Side-chain changes in a nanobody designed against a helix-turn-helix transcriptional regulator

The target was a helix-turn-helix transcriptional regulator, or possibly one domain of it: MNDAQTKPQPLTRNRPSVVDGQGQPVRLTPREQEVLYYCAHAKTSWEIGRILGCEASTVNYHVGNILRKFSVCTRVAAVIKALRYGLLTIQ

The starting binder was a nanobody (VHH): QVQLVESGGGLVQAGGSLRLSCAASGFTLSSYSVAWYRQAPGKEREWVAAILSSGGSTKYADSVKGRFTISRDNAKNTVYLQMNSLKPEDTAVYYCYVSSDRSYWGQGTQVTVSA

Folding the sequences together gives this model.
């Protein structure tokens, strides 16, 4: 009843996964992960396309998939959600 | 002032090799993804290869896979494109591209591959 508590390990690497509207963990494709990373670095779809060797419209297609998977309406919201849940880090 | 300077171009016979360099001044290149483009006369600039800032992952156009290798030397603030098994269709001006605070292109270096 009055047991002294061992101090818990202060650092944990576990974070809640971003889940979709059905409670399933969100899974980004490798290309979607790359695109989201550059969105977090404030790159336009044109700049991302020049880096990755594809058209801006292809980048926009991947952005649309990310928004749908994260259940958000804007790139900024997707970036904030990804950072909050540890799906990406910025420098 | 930010600059990208390509070097290492030249004339080489088919089957030969060249190594291109893209040296940056005014910023730290290792923080950014770097892409190589090329432009043959009368054609649009074509993406060739990239080395990504996140993890140093590399990507190649299908036309150069297995023949070209992109790498980086952070101590020299330089990215390289090693071009092996060169073909006449590789003849072009080669440019490096970086997007940092804005988009930057180098001046280009000419590669000419003779039959």
């Amino acid at each position: 009843m009055n047991d002294a508590q061992t101090k818990p390990q202060p650092l944990t690497r576990n974070r809640p996964s971003v889940v979709d509207g059905q409670g399933q963990p969100v899974r980004l494709t490798p290309r979607e992960q790359e695109v989201l990373y550059y969105c977090a670095h404030a790159k336009t779809s044109w700049e991302i396309g020049r880096i990755l060797g594809c058209e801006a419209s292809t980048v926009n297609y991947h952005v649309g998939n990310i928004l749908r998977k994260f259940s958000v309406c804007t790139r900024v919201a997707a970036v904030i959600k990804a950072l909050r849940y540890g799906l990406l880090t910025i420098q | 002032q930010v600059q990208l300077v390509e070097s290492g171009g030249g004339l080489v016979q088919a089957g030969g090799s060249l190594r291109l360099s893209c040296a940056a001044s005014g910023f730290t290149l290792s923080s950014y993804s770097v892409a190589w483009y090329r432009q043959a006369p009368g054609k649009e600039r074509e993406w060739v290869a990239a080395i990504l800032s996140s993890g140093g992952s590399t990507k190649y156009a299908d036309s150069v896979k297995g023949r070209f290798t992109i790498s980086r030397d952070n101590a020299k603030n330089t990215v390289y494109l090693q071009m092996n098994s060169l073909k006449p269709e590789d003849t072009a001006v080669y440019y490096c591209y970086v997007s940092s605070d804005r988009s930057y292109w180098g001046q280009g270096t000419q590669v000419t591959v003779s039959a």

The site was largely helical and offered charged residues (target Glu34, Lys43, Glu47 and Arg50), two aromatic rings (target Tyr37 and Tyr38) and an aliphatic pair (target Ile51 and Leu52). The binder's CDR1 and CDR2 lay against the rings and target Glu34, while CDR3 faced the other three charges. From the binder's framework, Tyr37 and Trp47 hydrogen-bonded to the backbone of target Arg50 and Ile51, respectively.

Residues are numbered sequentially along each chain, not by an antibody scheme. All structures and outcomes here were predicted by computation, and none came from an assay. Each variant was built on the current lead, initially the starting design, and compared with it.

1. The change p.Ser33Trp replaced a CDR1 serine that hydrogen-bonded to target Tyr38 and rested against it. The variant ranked far worse and was dropped. It could not be placed reliably on the target, perhaps because an indole needed more room than this position offered.

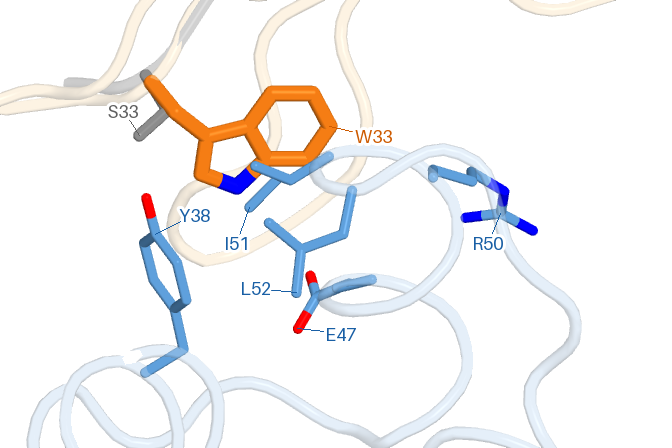
Binder p.Ser33Trp is laid onto the earlier design's pose, with the old side chain gray, the new one orange, and target Tyr38, Glu47, Arg50, Ile51 and Leu52 blue. These views use one predicted model apiece and draw its polar contacts as dashes; the text goes by what most predictions agree on, which may be fewer bonds.

2. In CDR3, p.Tyr97Leu removed a ring that lay against target Arg50. This was predicted to weaken binding greatly, and the tyrosine stayed. No dependable model of the complex emerged. A flat aromatic face can support an arginine side chain, and branched leucine was probably a poor substitute.

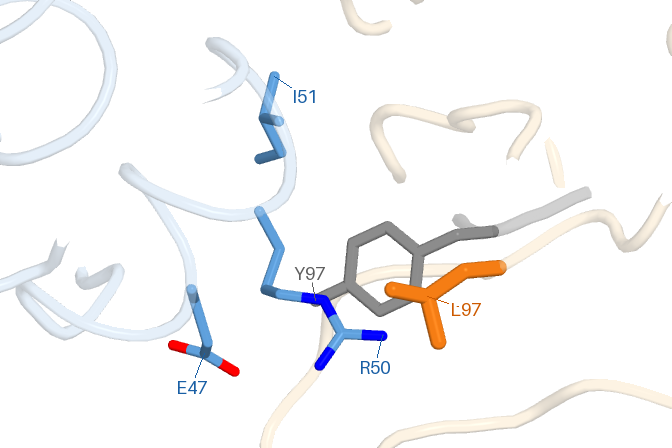
Binder p.Tyr97Leu is shown with target Glu47, Arg50 and Ile51.

3. The variant p.Ser33Pro/p.Gly56Tyr altered the serine bonded to target Tyr38 and a CDR2 glycine with no steady target contact. It ranked better and became the current lead. Binder Pro33 gave up the hydrogen bond but nestled against target Tyr38 and Ile51, while binder Tyr56 found no lasting partner. Binder Ser53 gained backbone and side-chain hydrogen bonds to target Tyr38, and binder Ser99 now met target Ile51. A compact nonpolar ring plausibly suited this patch, although neither change was tested alone.

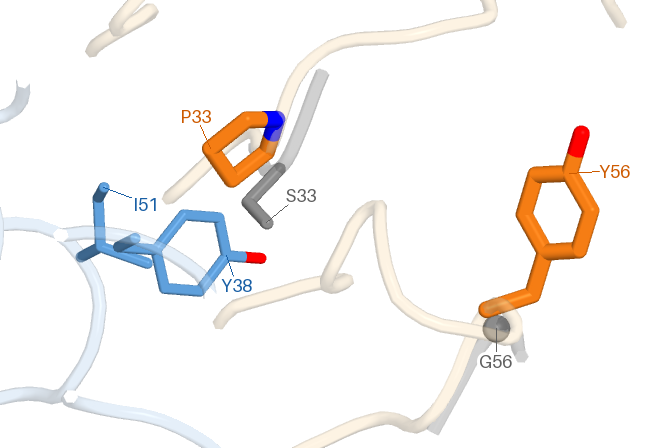
Binder p.Ser33Pro/p.Gly56Tyr is shown with target Tyr38 and Ile51.

4. Two loops were altered in p.Leu52Gln/p.Ser99Asn. The CDR2 leucine had leaned on target Glu34 and Leu52, and the CDR3 serine had hydrogen-bonded to target Lys43 and touched target Ile51. Predicted binding weakened sharply, so neither change was kept. With no trustworthy pose, this variant alone could not show which mattered more.

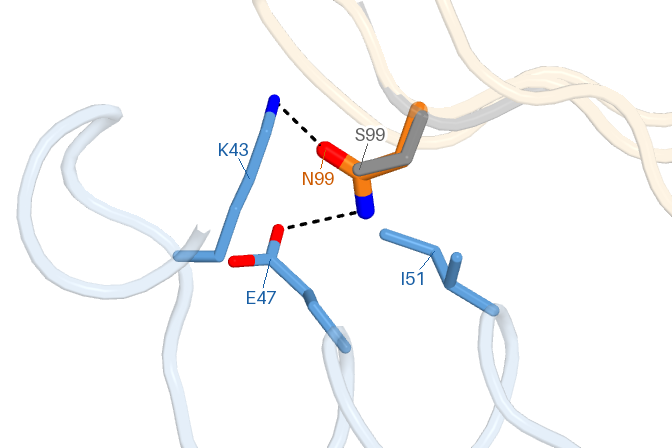
Binder p.Ser99Asn is shown with target Lys43, Glu47 and Ile51.

5. Made by itself, p.Leu52Gln put an amide in place of the leucine that contacted target Glu34 and Leu52. It too ranked far worse and was discarded. The glutamine only grazed target Glu34 and Tyr38. Binder Ser53 also lost its hydrogen bonds to target Tyr38, and binder Ser54 its contact with target Tyr37. The leucine thus seemed to act as a hydrophobic anchor for its CDR2 neighbours.

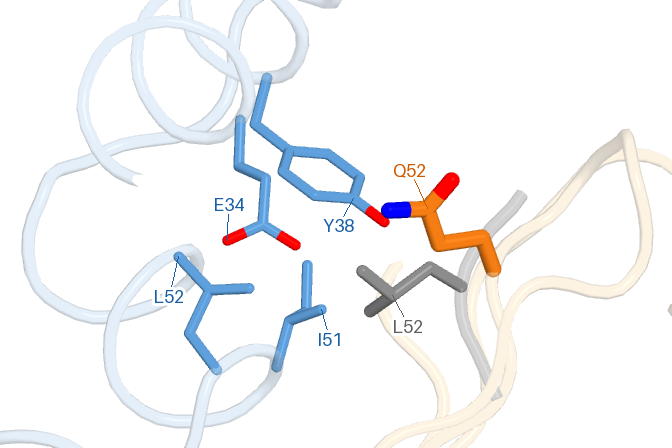
Binder p.Leu52Gln is shown with target Glu34, Tyr38, Ile51 and Leu52.

6. In p.Pro33Gly/p.Ala50Val, the proline against target Tyr38 and Ile51 was removed, and a CDR2 alanine that just brushed target Ile51 was enlarged. The current lead stood, as the variant ranked far worse. Its binding mode was uncertain. Glycine may have left a gap, or valine may have crowded the interface.

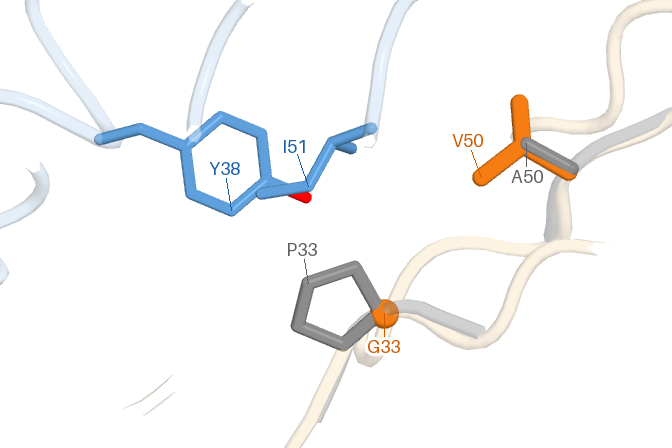
Binder p.Pro33Gly/p.Ala50Val is laid onto the earlier design's pose beside target Tyr38 and Ile51.

7. The changes p.Leu52Phe/p.Ser53Thr enlarged adjacent CDR2 residues, the first resting on target Glu34 and Leu52 and the second hydrogen-bonded to target Tyr38. The pair ranked worse and was not carried forward. The phenylalanine contacted target Ile51 and Leu52, but the threonine held no steady contact. Binder Ser54 parted from target Tyr37, and binder Ser99 from target Ile51. Extra bulk at either position may have shifted the loop.

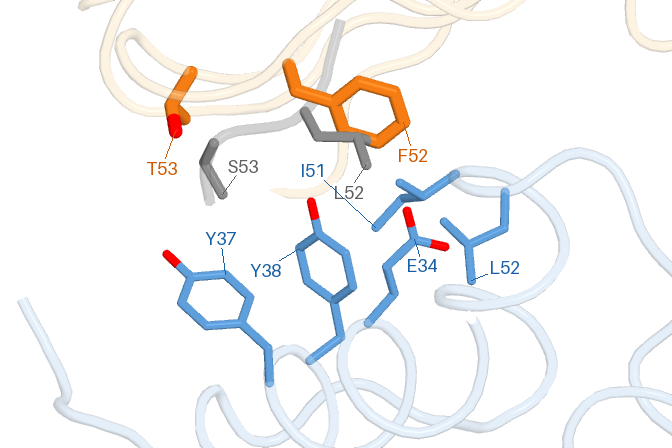
Binder p.Leu52Phe/p.Ser53Thr is shown with target Glu34, Tyr37, Tyr38, Ile51 and Leu52.

8. Within CDR3, p.Tyr97Arg/p.Ser99Gly replaced the ring against target Arg50 and the serine that engaged target Lys43 and Ile51. A large weakening of binding was predicted, and both changes were set aside. No reliable pose was found. Repulsion between the new arginine and target Arg50 was one possible cause, and loss of the ring or the serine hydroxyl was another.

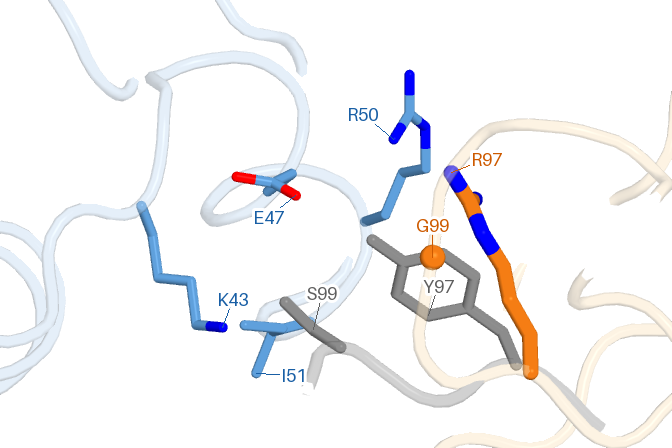
Binder p.Tyr97Arg/p.Ser99Gly is laid onto the earlier design's pose beside target Lys43, Glu47, Arg50 and Ile51.

9. The variant p.Leu52Asn/p.Arg102Glu exchanged the leucine on target Glu34 and Leu52 for a short amide, and reversed a CDR3 charge that scarcely reached target Glu47. Ranking far worse, it was dropped. Its placement was unresolved. The result echoed glutamine at binder position 52, though a new negative charge near target Glu47 may have added to the cost.

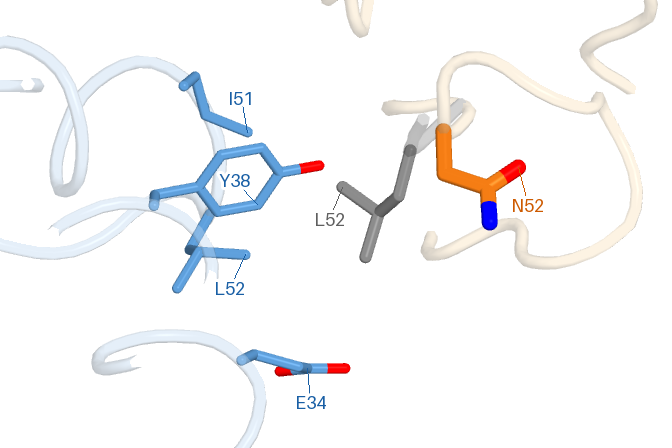
Binder p.Leu52Asn is laid onto the earlier design's pose beside target Glu34, Tyr38, Ile51 and Leu52.

10. With p.Pro33Tyr/p.Leu52Phe, aromatic residues replaced the proline on target Tyr38 and Ile51 and the leucine on target Glu34 and Leu52. The combination was predicted to weaken binding severely and was not kept. It yielded no convincing complex. The same phenylalanine had allowed a pose in variant 7, whereas tryptophan at binder position 33 had not, so suspicion fell mainly on the bulky tyrosine.

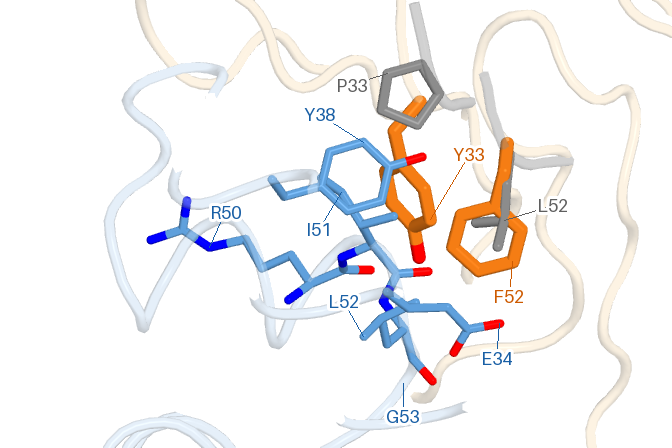
Binder p.Pro33Tyr/p.Leu52Phe is laid onto the earlier design's pose beside target Glu34, Tyr38, Arg50, Ile51, Leu52 and Gly53.

11. Two CDR2 serines were replaced in p.Ser54Ile/p.Ser57Arg. The first had touched target Tyr37, and the second had no regular partner. This variant ranked better and took over as the current lead. Binder Ile54 kept the contact with target Tyr37, now through a nonpolar side chain. Binder Arg57 lay along target Glu34, formed a salt bridge with it, and hydrogen-bonded to target Gln33 and the backbone of target Pro30. This polar network was a likely source of the gain, but the isoleucine's share could not be separated.

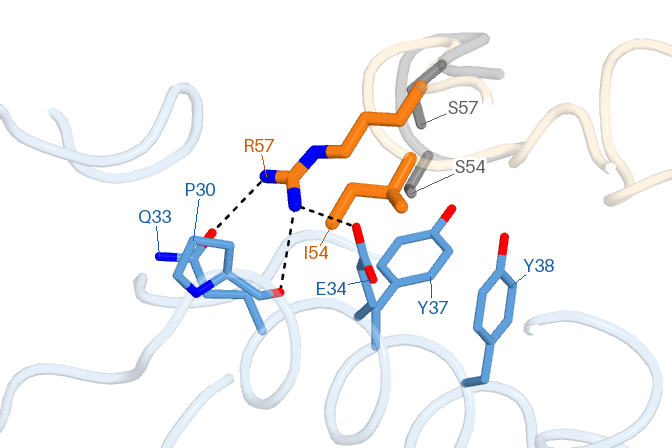
Binder p.Ser54Ile/p.Ser57Arg is shown with target Pro30, Gln33, Glu34, Tyr37 and Tyr38.

12. The change p.Ser103Glu placed an acid where a CDR3 serine had made only glancing contact with target Glu47 and Arg50. It was predicted to strengthen binding and joined the current lead. The glutamate formed a salt bridge with target Arg50 while lying against the like-charged target Glu47. Binder Tyr37 gained packing against target Arg50, and binder Tyr97 traded a hydrogen bond to that arginine for contact with target Ile51. The salt bridge and added packing apparently outweighed the repulsion.

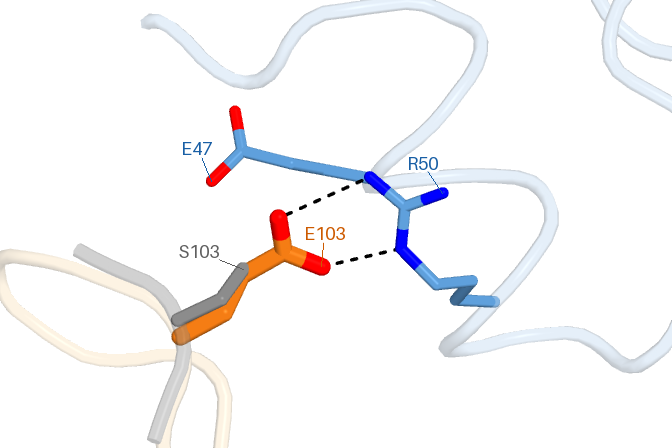
Binder p.Ser103Glu is shown with target Glu47 and Arg50.

13. In CDR2, p.Ser53His replaced the serine whose backbone and side chain both hydrogen-bonded to target Tyr38. The variant ranked worse, so serine was retained. The histidine touched target Tyr37 and Tyr38 but hydrogen-bonded only to the former. Binder Lys59 gained contact with target Leu52, while binder Arg57 no longer packed against target Glu34. The new contacts seemingly did not repay the loss of the serine's close fit.

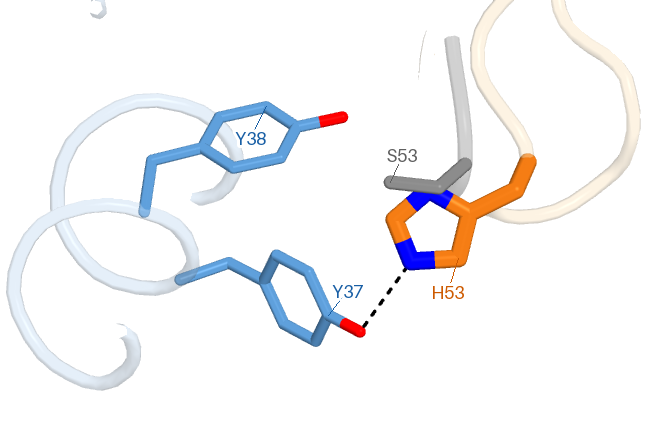
Binder p.Ser53His is shown with target Tyr37 and Tyr38.

14. The CDR3 changes p.Tyr97Trp/p.Ser100Leu enlarged the ring on target Arg50 and Ile51 and replaced a serine bonded through its backbone to target Lys43. Predicted binding weakened, leaving the current lead in place. Both new residues preserved those contacts. However, binder Ser99 exchanged its contact with target Ile51 for a hydrogen bond to target Glu47, and binder Glu103 drew away from that glutamate. The larger ring may have nudged its neighbours, but the contacts gave no clear explanation.

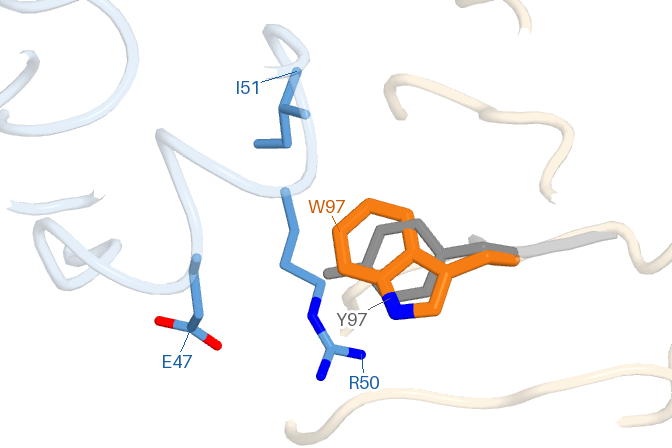
Binder p.Tyr97Trp is shown with target Glu47, Arg50 and Ile51, the old binder laid onto the new pose.

15. The variant p.Ser53His/p.Gly55His altered the serine bonded to target Tyr38 along with a CDR2 glycine that had no stable contact. It ranked worse and was not adopted. Binder His53 behaved as in variant 13, and binder His55 remained unengaged. Binder Arg57 lost both its packing against target Glu34 and its hydrogen bond to target Gln33. Since the change at binder position 53 had ranked worse alone, it probably accounted for much of this result.

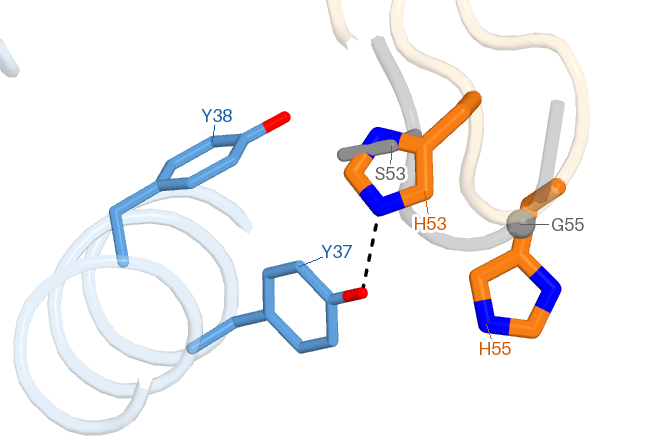
Binder p.Ser53His/p.Gly55His is shown with target Tyr37 and Tyr38.

16. In p.Tyr32His/p.Ser100Arg, the changes fell on a CDR1 tyrosine with no consistent contact and the CDR3 serine whose backbone bonded to target Lys43. The ranking was essentially unchanged, and the current lead was kept. The histidine found no steady partner, and the arginine maintained the backbone bond. Binder Ser99 added packing against target Lys43 and a hydrogen bond to target Glu47, without evident benefit. Both changes were probably tolerated because neither side chain engaged the target.

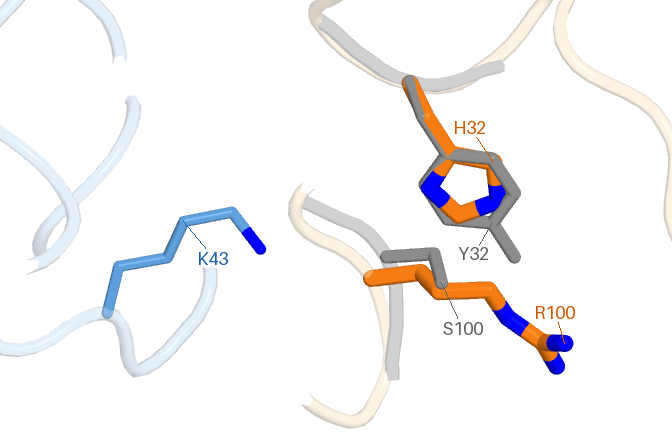
Binder p.Tyr32His/p.Ser100Arg is shown with target Lys43.

The best design overall was variant 12, which carried p.Ser33Pro/p.Ser54Ile/p.Gly56Tyr/p.Ser57Arg/p.Ser103Glu. It ranked far better than the starting design, and its interface was predicted with confidence.

Its sequence was: QVQLVESGGGLVQAGGSLRLSCAASGFTLSSYPVAWYRQAPGKEREWVAAILSIGYRTKYADSVKGRFTISRDNAKNTVYLQMNSLKPEDTAVYYCYVSSDREYWGQGTQVTVSA

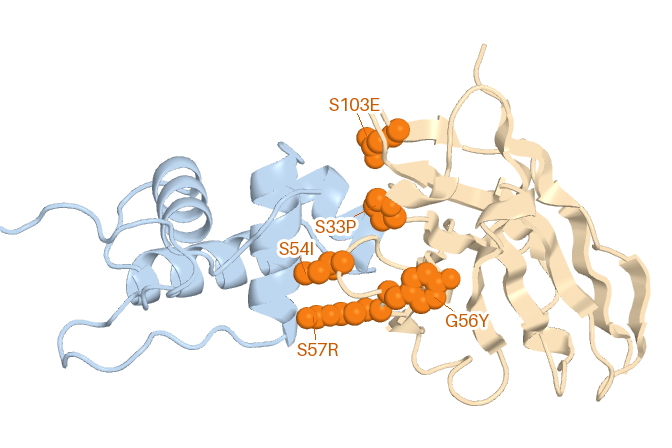
The whole final complex is shown with the target pale blue, the binder pale orange and the side chains that differ from the start as orange spheres.

Against this target, the predictions favored a close-fitting core of modest side chains. This meant proline at binder position 33 against target Tyr38 and Ile51, leucine at binder position 52 against target Glu34 and Leu52, and serine at binder position 53 bonded to target Tyr38. They also favored tyrosine at binder position 97 against target Arg50 and Ile51. Binder Ser99 and the backbone at binder position 100 held target Lys43. The binder's framework Tyr37 and Trp47 bonded to the target backbone but were never varied.

Around that core, the predictions favored long side chains that reached opposite charges. Glutamate at binder position 103 paired with target Arg50, the only gain traced to a single change. Arginine at binder position 57 paired with target Glu34, accompanied by binder Ile54 against target Tyr37.

The predictions argued against large aromatics at binder position 33, polar amides at 52, histidine at 53 and leucine at 97. Glycine at binder position 33, phenylalanine at 52, threonine at 53, arginine or tryptophan at 97, and asparagine or glycine at 99 also appeared in variants that ranked worse, but only alongside other changes, so the case for avoiding them was less certain.